The target is an EVE domain-containing protein from Paenibacillaceae, possibly a single domain of the full protein.

Target sequence: MSGSNYLFITKPTTWERLVKDPNKFWPVNARNSRTLSGLEKGNEIIIYLTQKSVIAGIAEVTEELKGTNKPFIIAGDIYEYYLTMNYKFILDKNHLIPMKSVLNELDITKGLKNWGAGFQRSNRRLSDSDFRLLKEKIINNFEKQSTEGTTD

Starting binder, a 68-residue helical miniprotein: MSEEELEEELYEDVMKDSNGDEEAMLEGAAEFMKKTGNISPEMFRLAERVFGFEDEDIEEVKELIRSQ

Structure prediction before any mutation:
Amino acid sequence: MSGSNYLFITKPTTWERLVKDPNKFWPVNARNSRTLSGLEKGNEIIIYLTQKSVIAGIAEVTEELKGTNKPFIIAGDIYEYYLTMNYKFILDKNHLIPMKSVLNELDITKGLKNWGAGFQRSNRRLSDSDFRLLKEKIINNFEKQSTEGTTD
Amino acid sequence: MSEEELEEELYEDVMKDSNGDEEAMLEGAAEFMKKTGNISPEMFRLAERVFGFEDEDIEEVKELIRSQ
């Protein structure tokens, strides 16, 4: 169970496309297909956005990893596999969680001077405690977002 | 050497030649551990935290160390 706690890492522009995709596919390359082959329906995944360095939400796996003969091409990179998602909690621009606000609370980053290199890959495993901490913060911000109402 | 100094040397040595390439980072980590002689559970945990290596990545680093 703890081996299924992941943070998925993507660019803000890619995130916008993934959320709008009616199929809700999350492309996975061949190398990461081995790492992510154990994800099952119902597993939850935390979403991190590069460039802005923010936590953006929680996805739930709705179908296990599958291969495809029609690979996804994203910025010249080839993705031969995919997960299917339900985006349970999507934080709007005003409720994103800065990674810097949690660095000293997380097992994966506390005490590190050079934390950024670990967020340049496509996914990162989280401890149970890191996952629960981030999930609690995401849900809290989502609830604020829902009760405050967005007027844009 | 303090943990902070080791972290900085590991980071700088690996990143100078990897240019963000995932396989080059694995090779760089293996080379750093071999040339410093620091091949230990603590060193693998540090590399995992700094670079975000998965279990499969750590196994590949170990294989690269053995292959030389």
């Amino acid at each position: 169970m703890s081996g299924s706690n992941y943070l998925f890492i993507t660019k803000p522009t890619t995130w916008e496309r993934l959320v709008k995709d009616p199929n809700k596919f999350w492309p996975v390359n061949a190398r990461n297909s081995r790492t992510l082959s154990g994800l099952e329906k119902g597993n939850e995944i935390i979403i991190y956005l590069t460039q802005k360095s923010v936590i953006a939400g929680i996805a739930e796996v709705t179908e296990e990893l599958k291969g495809t003969n029609k690979p996804f091409i994203i910025a010249g990179d080839i993705y031969e596999y995919y997960l299917t998602m339900n985006y349970k909690f999507i934080l709007d621009k005003n409720h994103l969680i800065p990674m810097k606000s949690v660095l000293n609370e997380l097992d994966i980053t506390k005490g590190l001077k050079n934390w950024g290199a670990g967020f340049q890959r496509s996914n990162r495993r989280l401890s149970d405690s890191d996952f629960r901490l981030l999930k609690e913060k995401i849900i809290n911000n989502f609830e604020k977002q829902s009760t405050e109402g967005t007027t844009d | 050497m303090s943990e902070e100094e080791l972290e900085e040397e590991l980071y700088e040595d690996v990143m100078k030649d990897s240019n963000g390439d995932e396989e080059a980072m694995l090779e760089g980590a293996a080379e750093f551990m071999k040339k410093t002689g620091n091949i230990s559970p603590e060193m693998f945990r540090l590399a995992e935290r700094v670079f975000g290596f998965e279990d499969e990545d750590i196994e590949e680093v170990k294989e690269l160390i053995r292959s030389q």

The site centres on the target's stretch from D107 to R125, together with Y6 on a strand and R31 and T35 in a helix. It offers positively charged side chains (R31, R121, R125), nonpolar surface (L112, A117) and exposed backbone groups. Every structure and binding effect described here is a computed prediction, not a measurement.

Each mutant is compared with the parent sequence, meaning the best design up to that point. Swaps are always in the binder, and target residues are marked as such.

Q: What does Y11F/E48H/D55N do?

A: It is predicted to impair binding. In helix 1, F11 rests on target N114 and A117 just as tyrosine does. However, H48 in helix 3 and N55 in helix 4 replace acids, and both give up salt bridges to target R125. Binder E7 also loses contacts along target L112 to N114. Lost charge pairing may contribute, but the swaps cannot be judged separately.

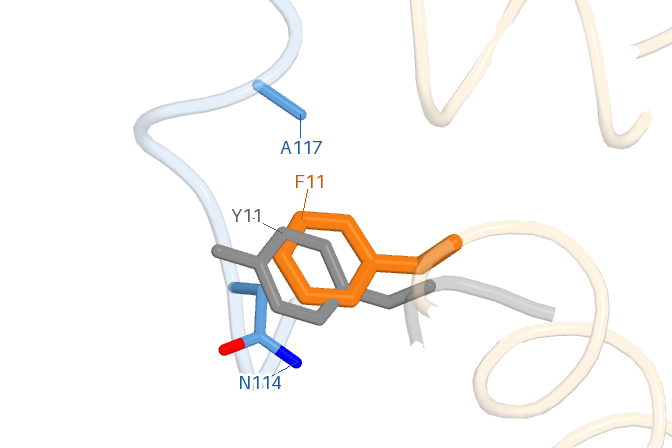
Y11F beside target N114 and A117, with the old side chain gray, the new one orange and target residues blue. Throughout, dashed lines are the polar contacts of just the one model drawn; the discussion ignores those that don't recur across predictions.

Q: How does F51T/D55W/E60V fare?

A: This mutant is predicted to impair binding severely. In the parent sequence, F51 in helix 3 lies against target A117, while D55 and E60 in helix 4 pair with target R125 and R31. The swaps remove an aromatic ring and acidic groups together. The mutant cannot be placed reliably on the target, so its contacts are unknown.

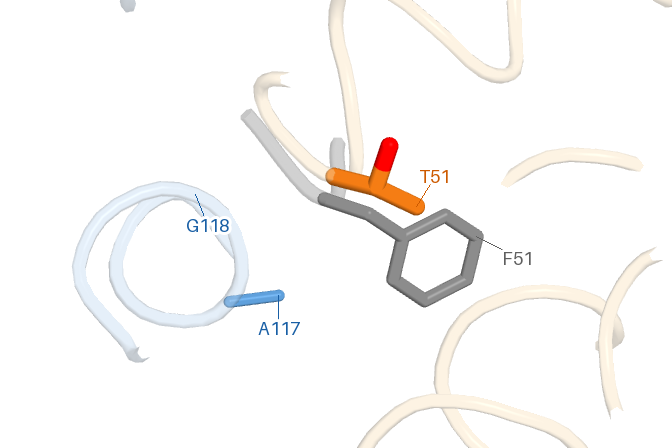
F51T with target A117 and G118.

Q: What happens with E7Q/V50F/F51Q?

A: Together they are predicted to impair binding greatly. Binder E7 in helix 1 normally hydrogen-bonds to the backbone of target K113 and N114, and V50 in helix 3 bonds backbone to backbone with target G118. Crowding at 50 or a polar replacement for F51 could disturb this patch, but there is no dependable model of the complex to check.

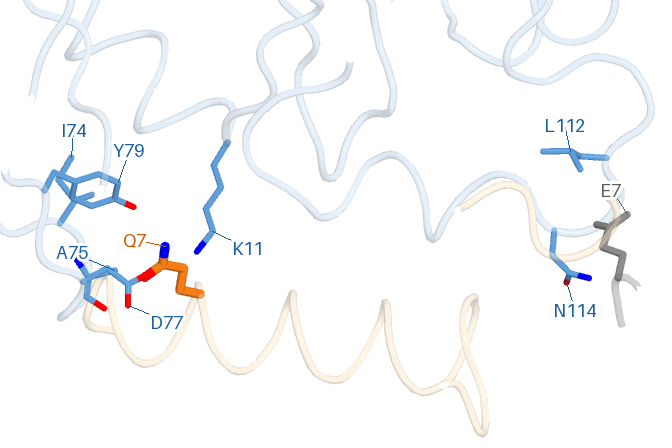
E7Q, with the mutant laid onto the parent's pose, among target residues including Y79, L112 and N114.

Q: What is the effect of G52E/E54K/E56K?

A: The swaps are predicted to impair binding sharply. Binder G52 and E54 lie in the loop after helix 3, where E54 forms a salt bridge with target R125, and E56 follows in helix 4. Lysines may be repelled by the target's arginines, and replacing glycine may strain the turn. With the mutant's position uncertain, both remain guesses.

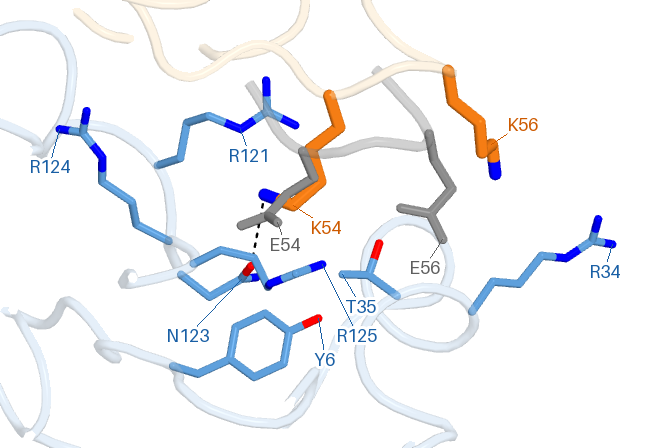
E54K and E56K near target R34, T35, R124 and R125.

Q: And E56M alone?

A: It is predicted to impair binding severely, leaving no trustworthy arrangement of the complex. Binder E56 only grazes target R34 and T35, so its contacts do not explain an effect this large.

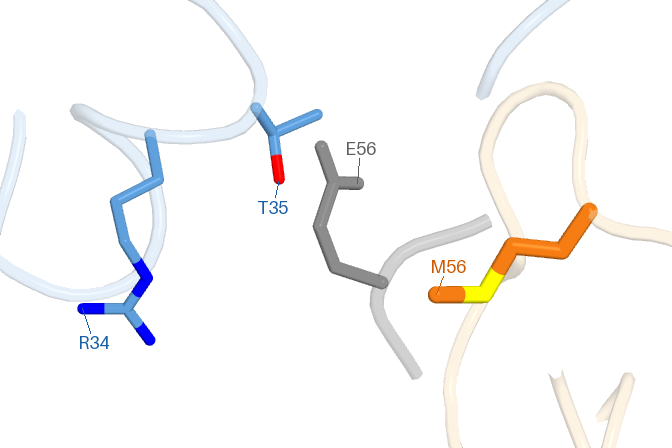
E56M, with the mutant laid onto the parent's pose, beside target R34 and T35.

Q: How does E7N/E22D/D57S compare?

A: This combination is predicted to impair binding heavily. Each swap shortens a side chain that meets the target: E7 at the target's L112 to N114 loop, E22 in helix 2 against target R121, and D57 in helix 4, which pairs with target R31 and R121. Lost reach and charge are plausible causes, although the mutant's placement is too uncertain to say.

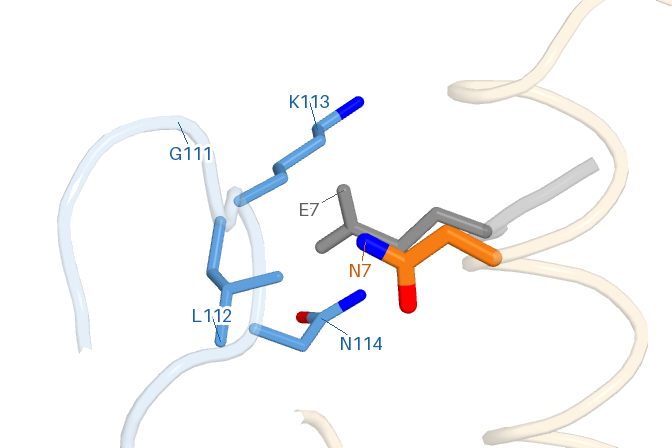
E7N beside target G111 to N114.

Q: What does R49M do?

A: It is predicted to impair binding. From helix 3, binder R49 donates hydrogen bonds to the backbone of target D107 and K110. Methionine preserves the packing on target L112 and the bond from the binder's backbone to target R124, but its side chain has no donor. That missing chemistry probably explains the cost.

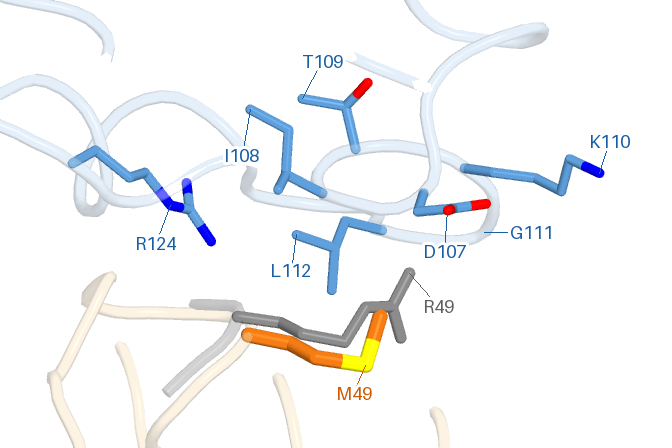
R49M with target D107 to L112 and R124.

Q: What about L26F/R49H/E60R?

A: These swaps are also predicted to impair binding. The shorter H49 does not make arginine's bonds to target D107 and K110, and reversing the charge at binder position 60 removes a salt bridge to target R31. F26 in helix 2 stays at the fringe. Binder E22 gains salt bridges to target R31 and R121, apparently without making up the difference.

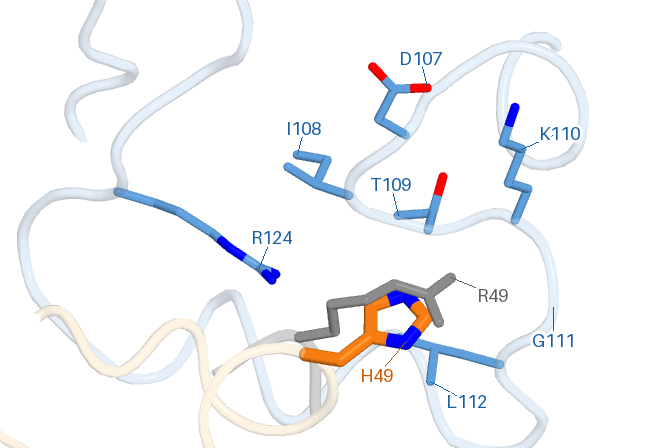
R49H with target D107 to L112 and R124.

Q: How does E48N/F51W/F53Y fare?

A: It is predicted to impair binding drastically. The swaps neutralize the acid facing target R125, enlarge the ring against target A117, and add a hydroxyl to a loop residue that hardly meets target R121. No reliable complex emerges, and no single swap can be blamed.

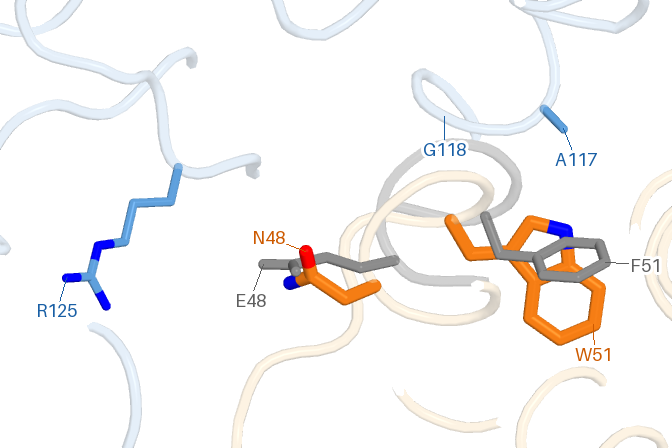
F51W and E48N with target A117, G118 and R125.

Q: What happens with F51L?

A: The swap is predicted to impair binding. Leucine is still nonpolar, yet it only brushes target A117, where phenylalanine sits firmly. A new hydrogen bond from the backbone of binder G52 to target R121 does not rescue it. The ring's size and shape appear to matter.

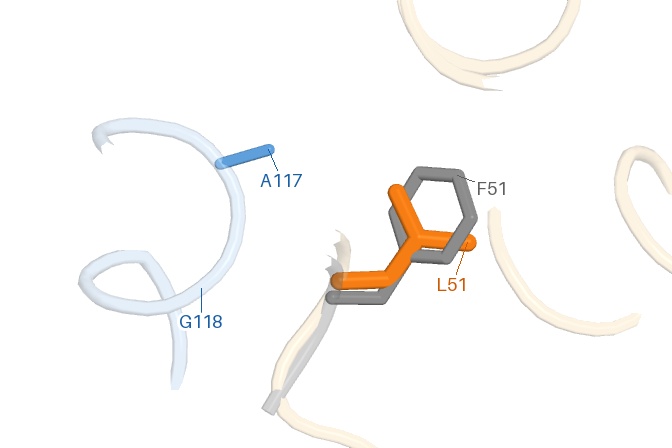
F51L beside target A117 and G118.

Q: What is the effect of R49A?

A: Like methionine, alanine here is predicted to impair binding. It retains contact with target L112 and R124 but loses the bonds to target D107 and K110. A long and a short replacement share this loss, which supports a role for arginine's charged tip.

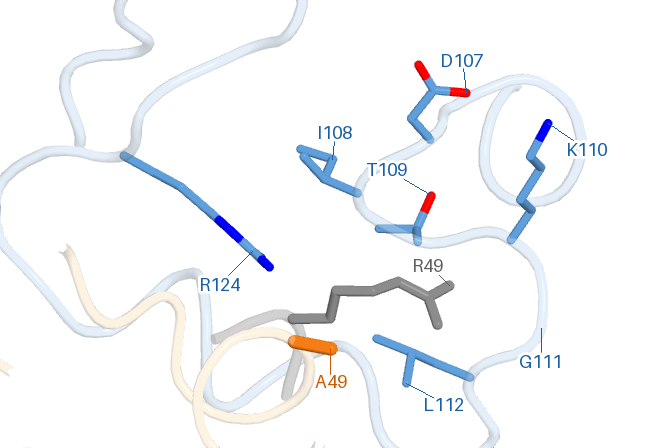
R49A with target D107 to L112 and R124.

Q: And E48A?

A: Predicted binding is essentially unchanged, and the parent sequence is kept. Alanine gives up the salt bridge to target R125 and the backbone bond to target R124, while binder E22 and G52 gain bonds to target R31 and R121, respectively. The acid at 48 seems dispensable, perhaps because binder E54 and D55 also pair with target R125.

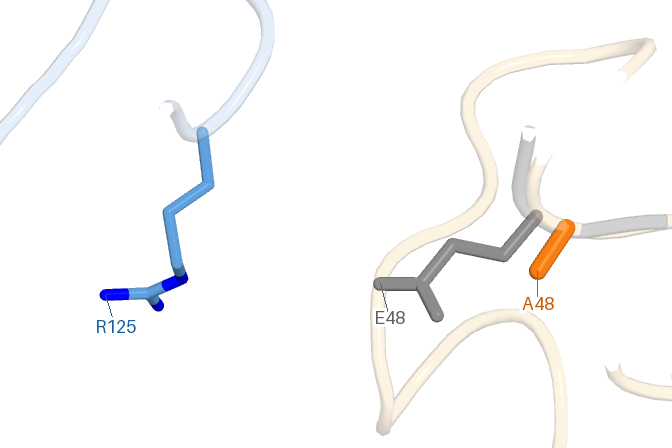
E48A beside target R125.

Q: What does L26I/R49L/E56P do?

A: It leaves predicted binding about level and is not carried forward. L49 lacks arginine's bonds to the target loop, but packs against target I108 as well as L112. Binder E7 gains a hydrogen bond to target N114, and E22 gains salt bridges to target R31 and R121, while I26 and P56 remain peripheral. These gains may offset the loss, though leucine's own share is unknown.

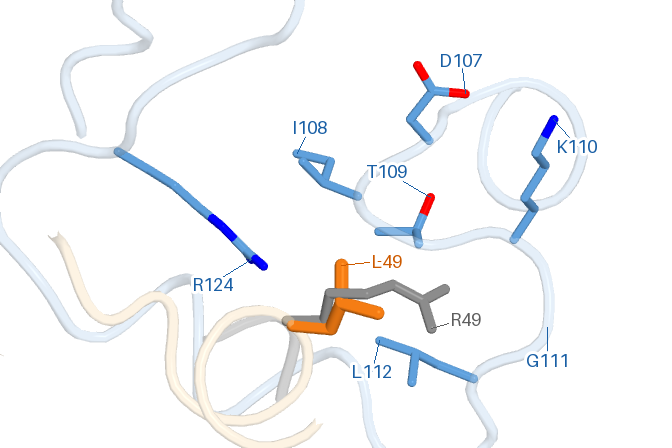
R49L with target D107 to L112 and R124.

Q: How does E56L fare?

A: It is predicted to impair binding. Leucine makes no lasting contact with the target, and its binder neighbours suffer: E54 leaves target T35, and D57 loses its salt bridges to target R31 and R121. The effect may be indirect, through the seating of helix 4. Since the mutant containing P56 holds level, an acid here is not strictly required.

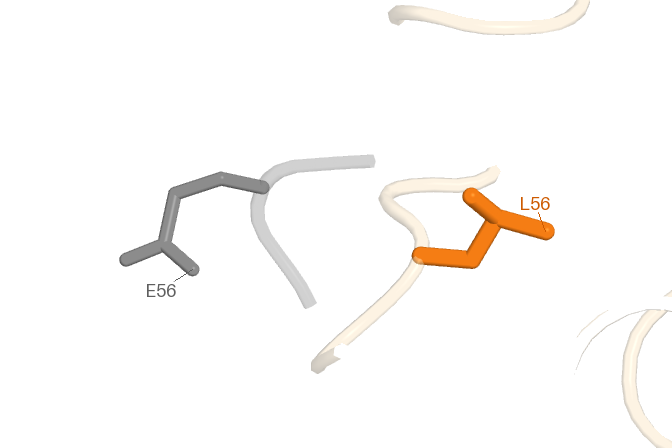
E56L, with the old binder laid onto the new pose and no target residue close enough to be drawn.

Q: What happens with E8Q/K34L/V50L?

A: This mutant is predicted to improve binding and becomes the parent sequence. Q8 in helix 1 hydrogen-bonds to target N114, which glutamate scarcely touches. L50 keeps the backbone bond to target G118, and its longer side chain reaches target N114 and A117. Binder E22 also pairs with target R31, while position 34 in helix 2 stays clear of the target. A closer fit around target N114 is a likely reason, but no swap is isolated.

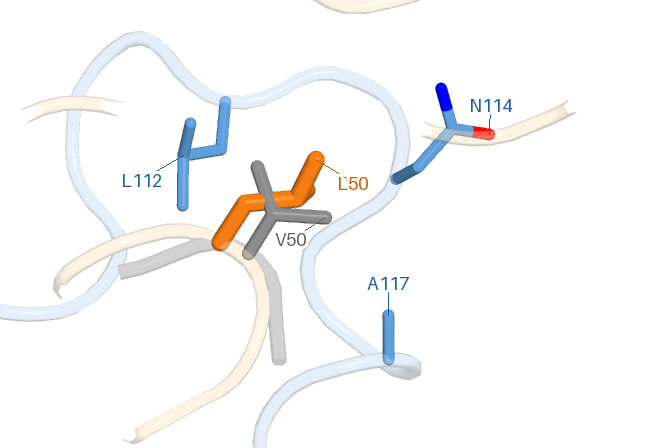
V50L with target L112, N114 and A117.

Q: What is the effect of D57E?

A: It is predicted to improve binding, so it joins the parent sequence. Glutamate keeps aspartate's salt bridges to target R31 and R121, and the backbone of binder G52 now bonds to target R121. The extra methylene may let the acid meet these arginines with better geometry.

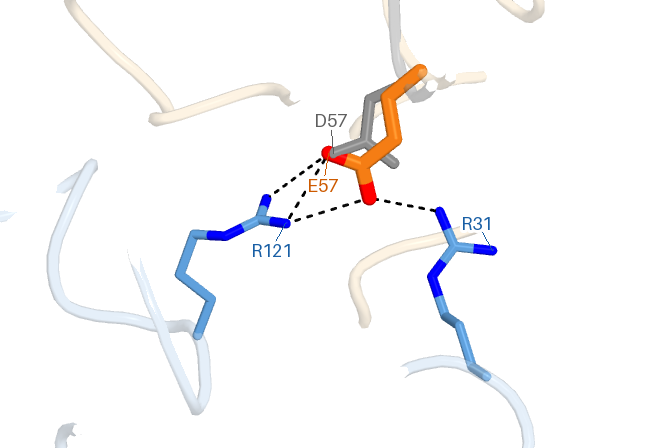
D57E with target R31 and R121.

Q: What about E54H?

A: Histidine is predicted to improve binding and is carried forward. In the current parent sequence, E54 touches target Y6 and T35 and forms a salt bridge with target R125. H54 gives up that bridge, but extends the packing to target N123 and R124 and hydrogen-bonds to target N123. Binder L50 slips off target A117. A flat, polar ring apparently suits this spot better than an acid does.

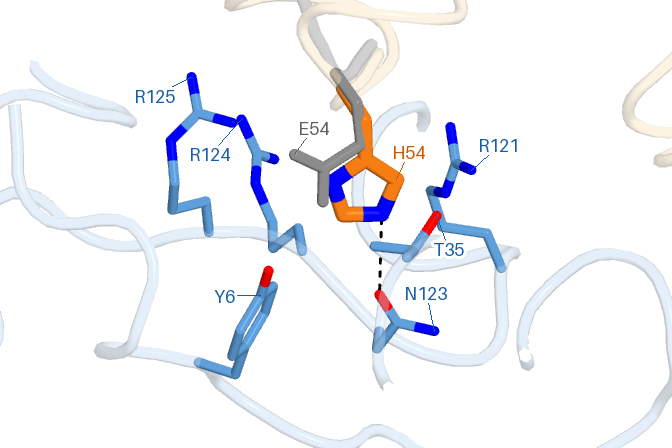
E54H among target Y6, T35, N123, R124 and R125.

Q: What does K16P do?

A: It makes no real difference to predicted binding and is not kept. Neither lysine nor proline at this helix 1 position holds a contact with the target. Binder M15 and L50 settle against target A117, with no evident benefit.

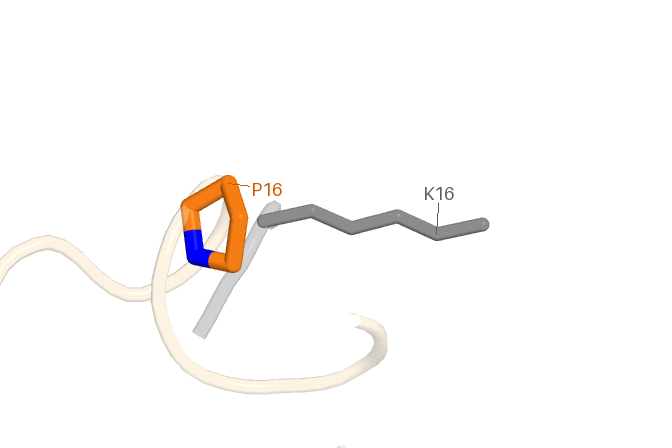
K16P, with no target residue close enough to be drawn.

The best design carries E8Q/K34L/V50L/E54H/D57E. It is predicted to bind far better than the starting binder, and its interface is modelled with confidence.

Final sequence: MSEEELEQELYEDVMKDSNGDEEAMLEGAAEFMLKTGNISPEMFRLAERLFGFHDEEIEEVKELIRSQ

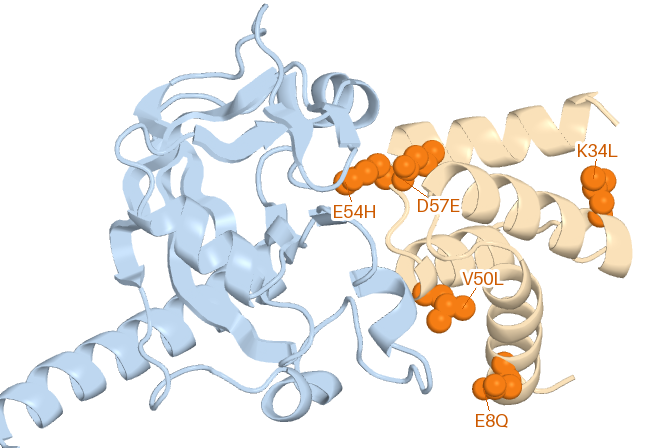
The whole final complex, with the target pale blue, the binder pale orange and side chains that differ from the start as orange spheres.

The predictions favor a binder that combines close packing with well-placed polar groups. Around target L112 to G118, they favor phenylalanine at binder position 51 and arginine at 49, whose tip bonds to the target's backbone. Binder E7, Q8, Y11 and L50 complete this patch, though their individual contributions are untested. Facing target R31 and R121, the predictions favor acids, with glutamate preferred to aspartate at binder position 57 and support from E22 and E23. At binder position 54 they favor histidine against target Y6, T35 and N123. Binder D55 and E48 pair with target R125, although E48 appears optional.

The predictions disfavor leucine at binder position 51, methionine or alanine at 49, and methionine or leucine at 56, where glutamate hydrogen-bonds to target T35 in the final design. They also disfavor combinations that strip several acids from the binder or put positive charges opposite the target's arginines.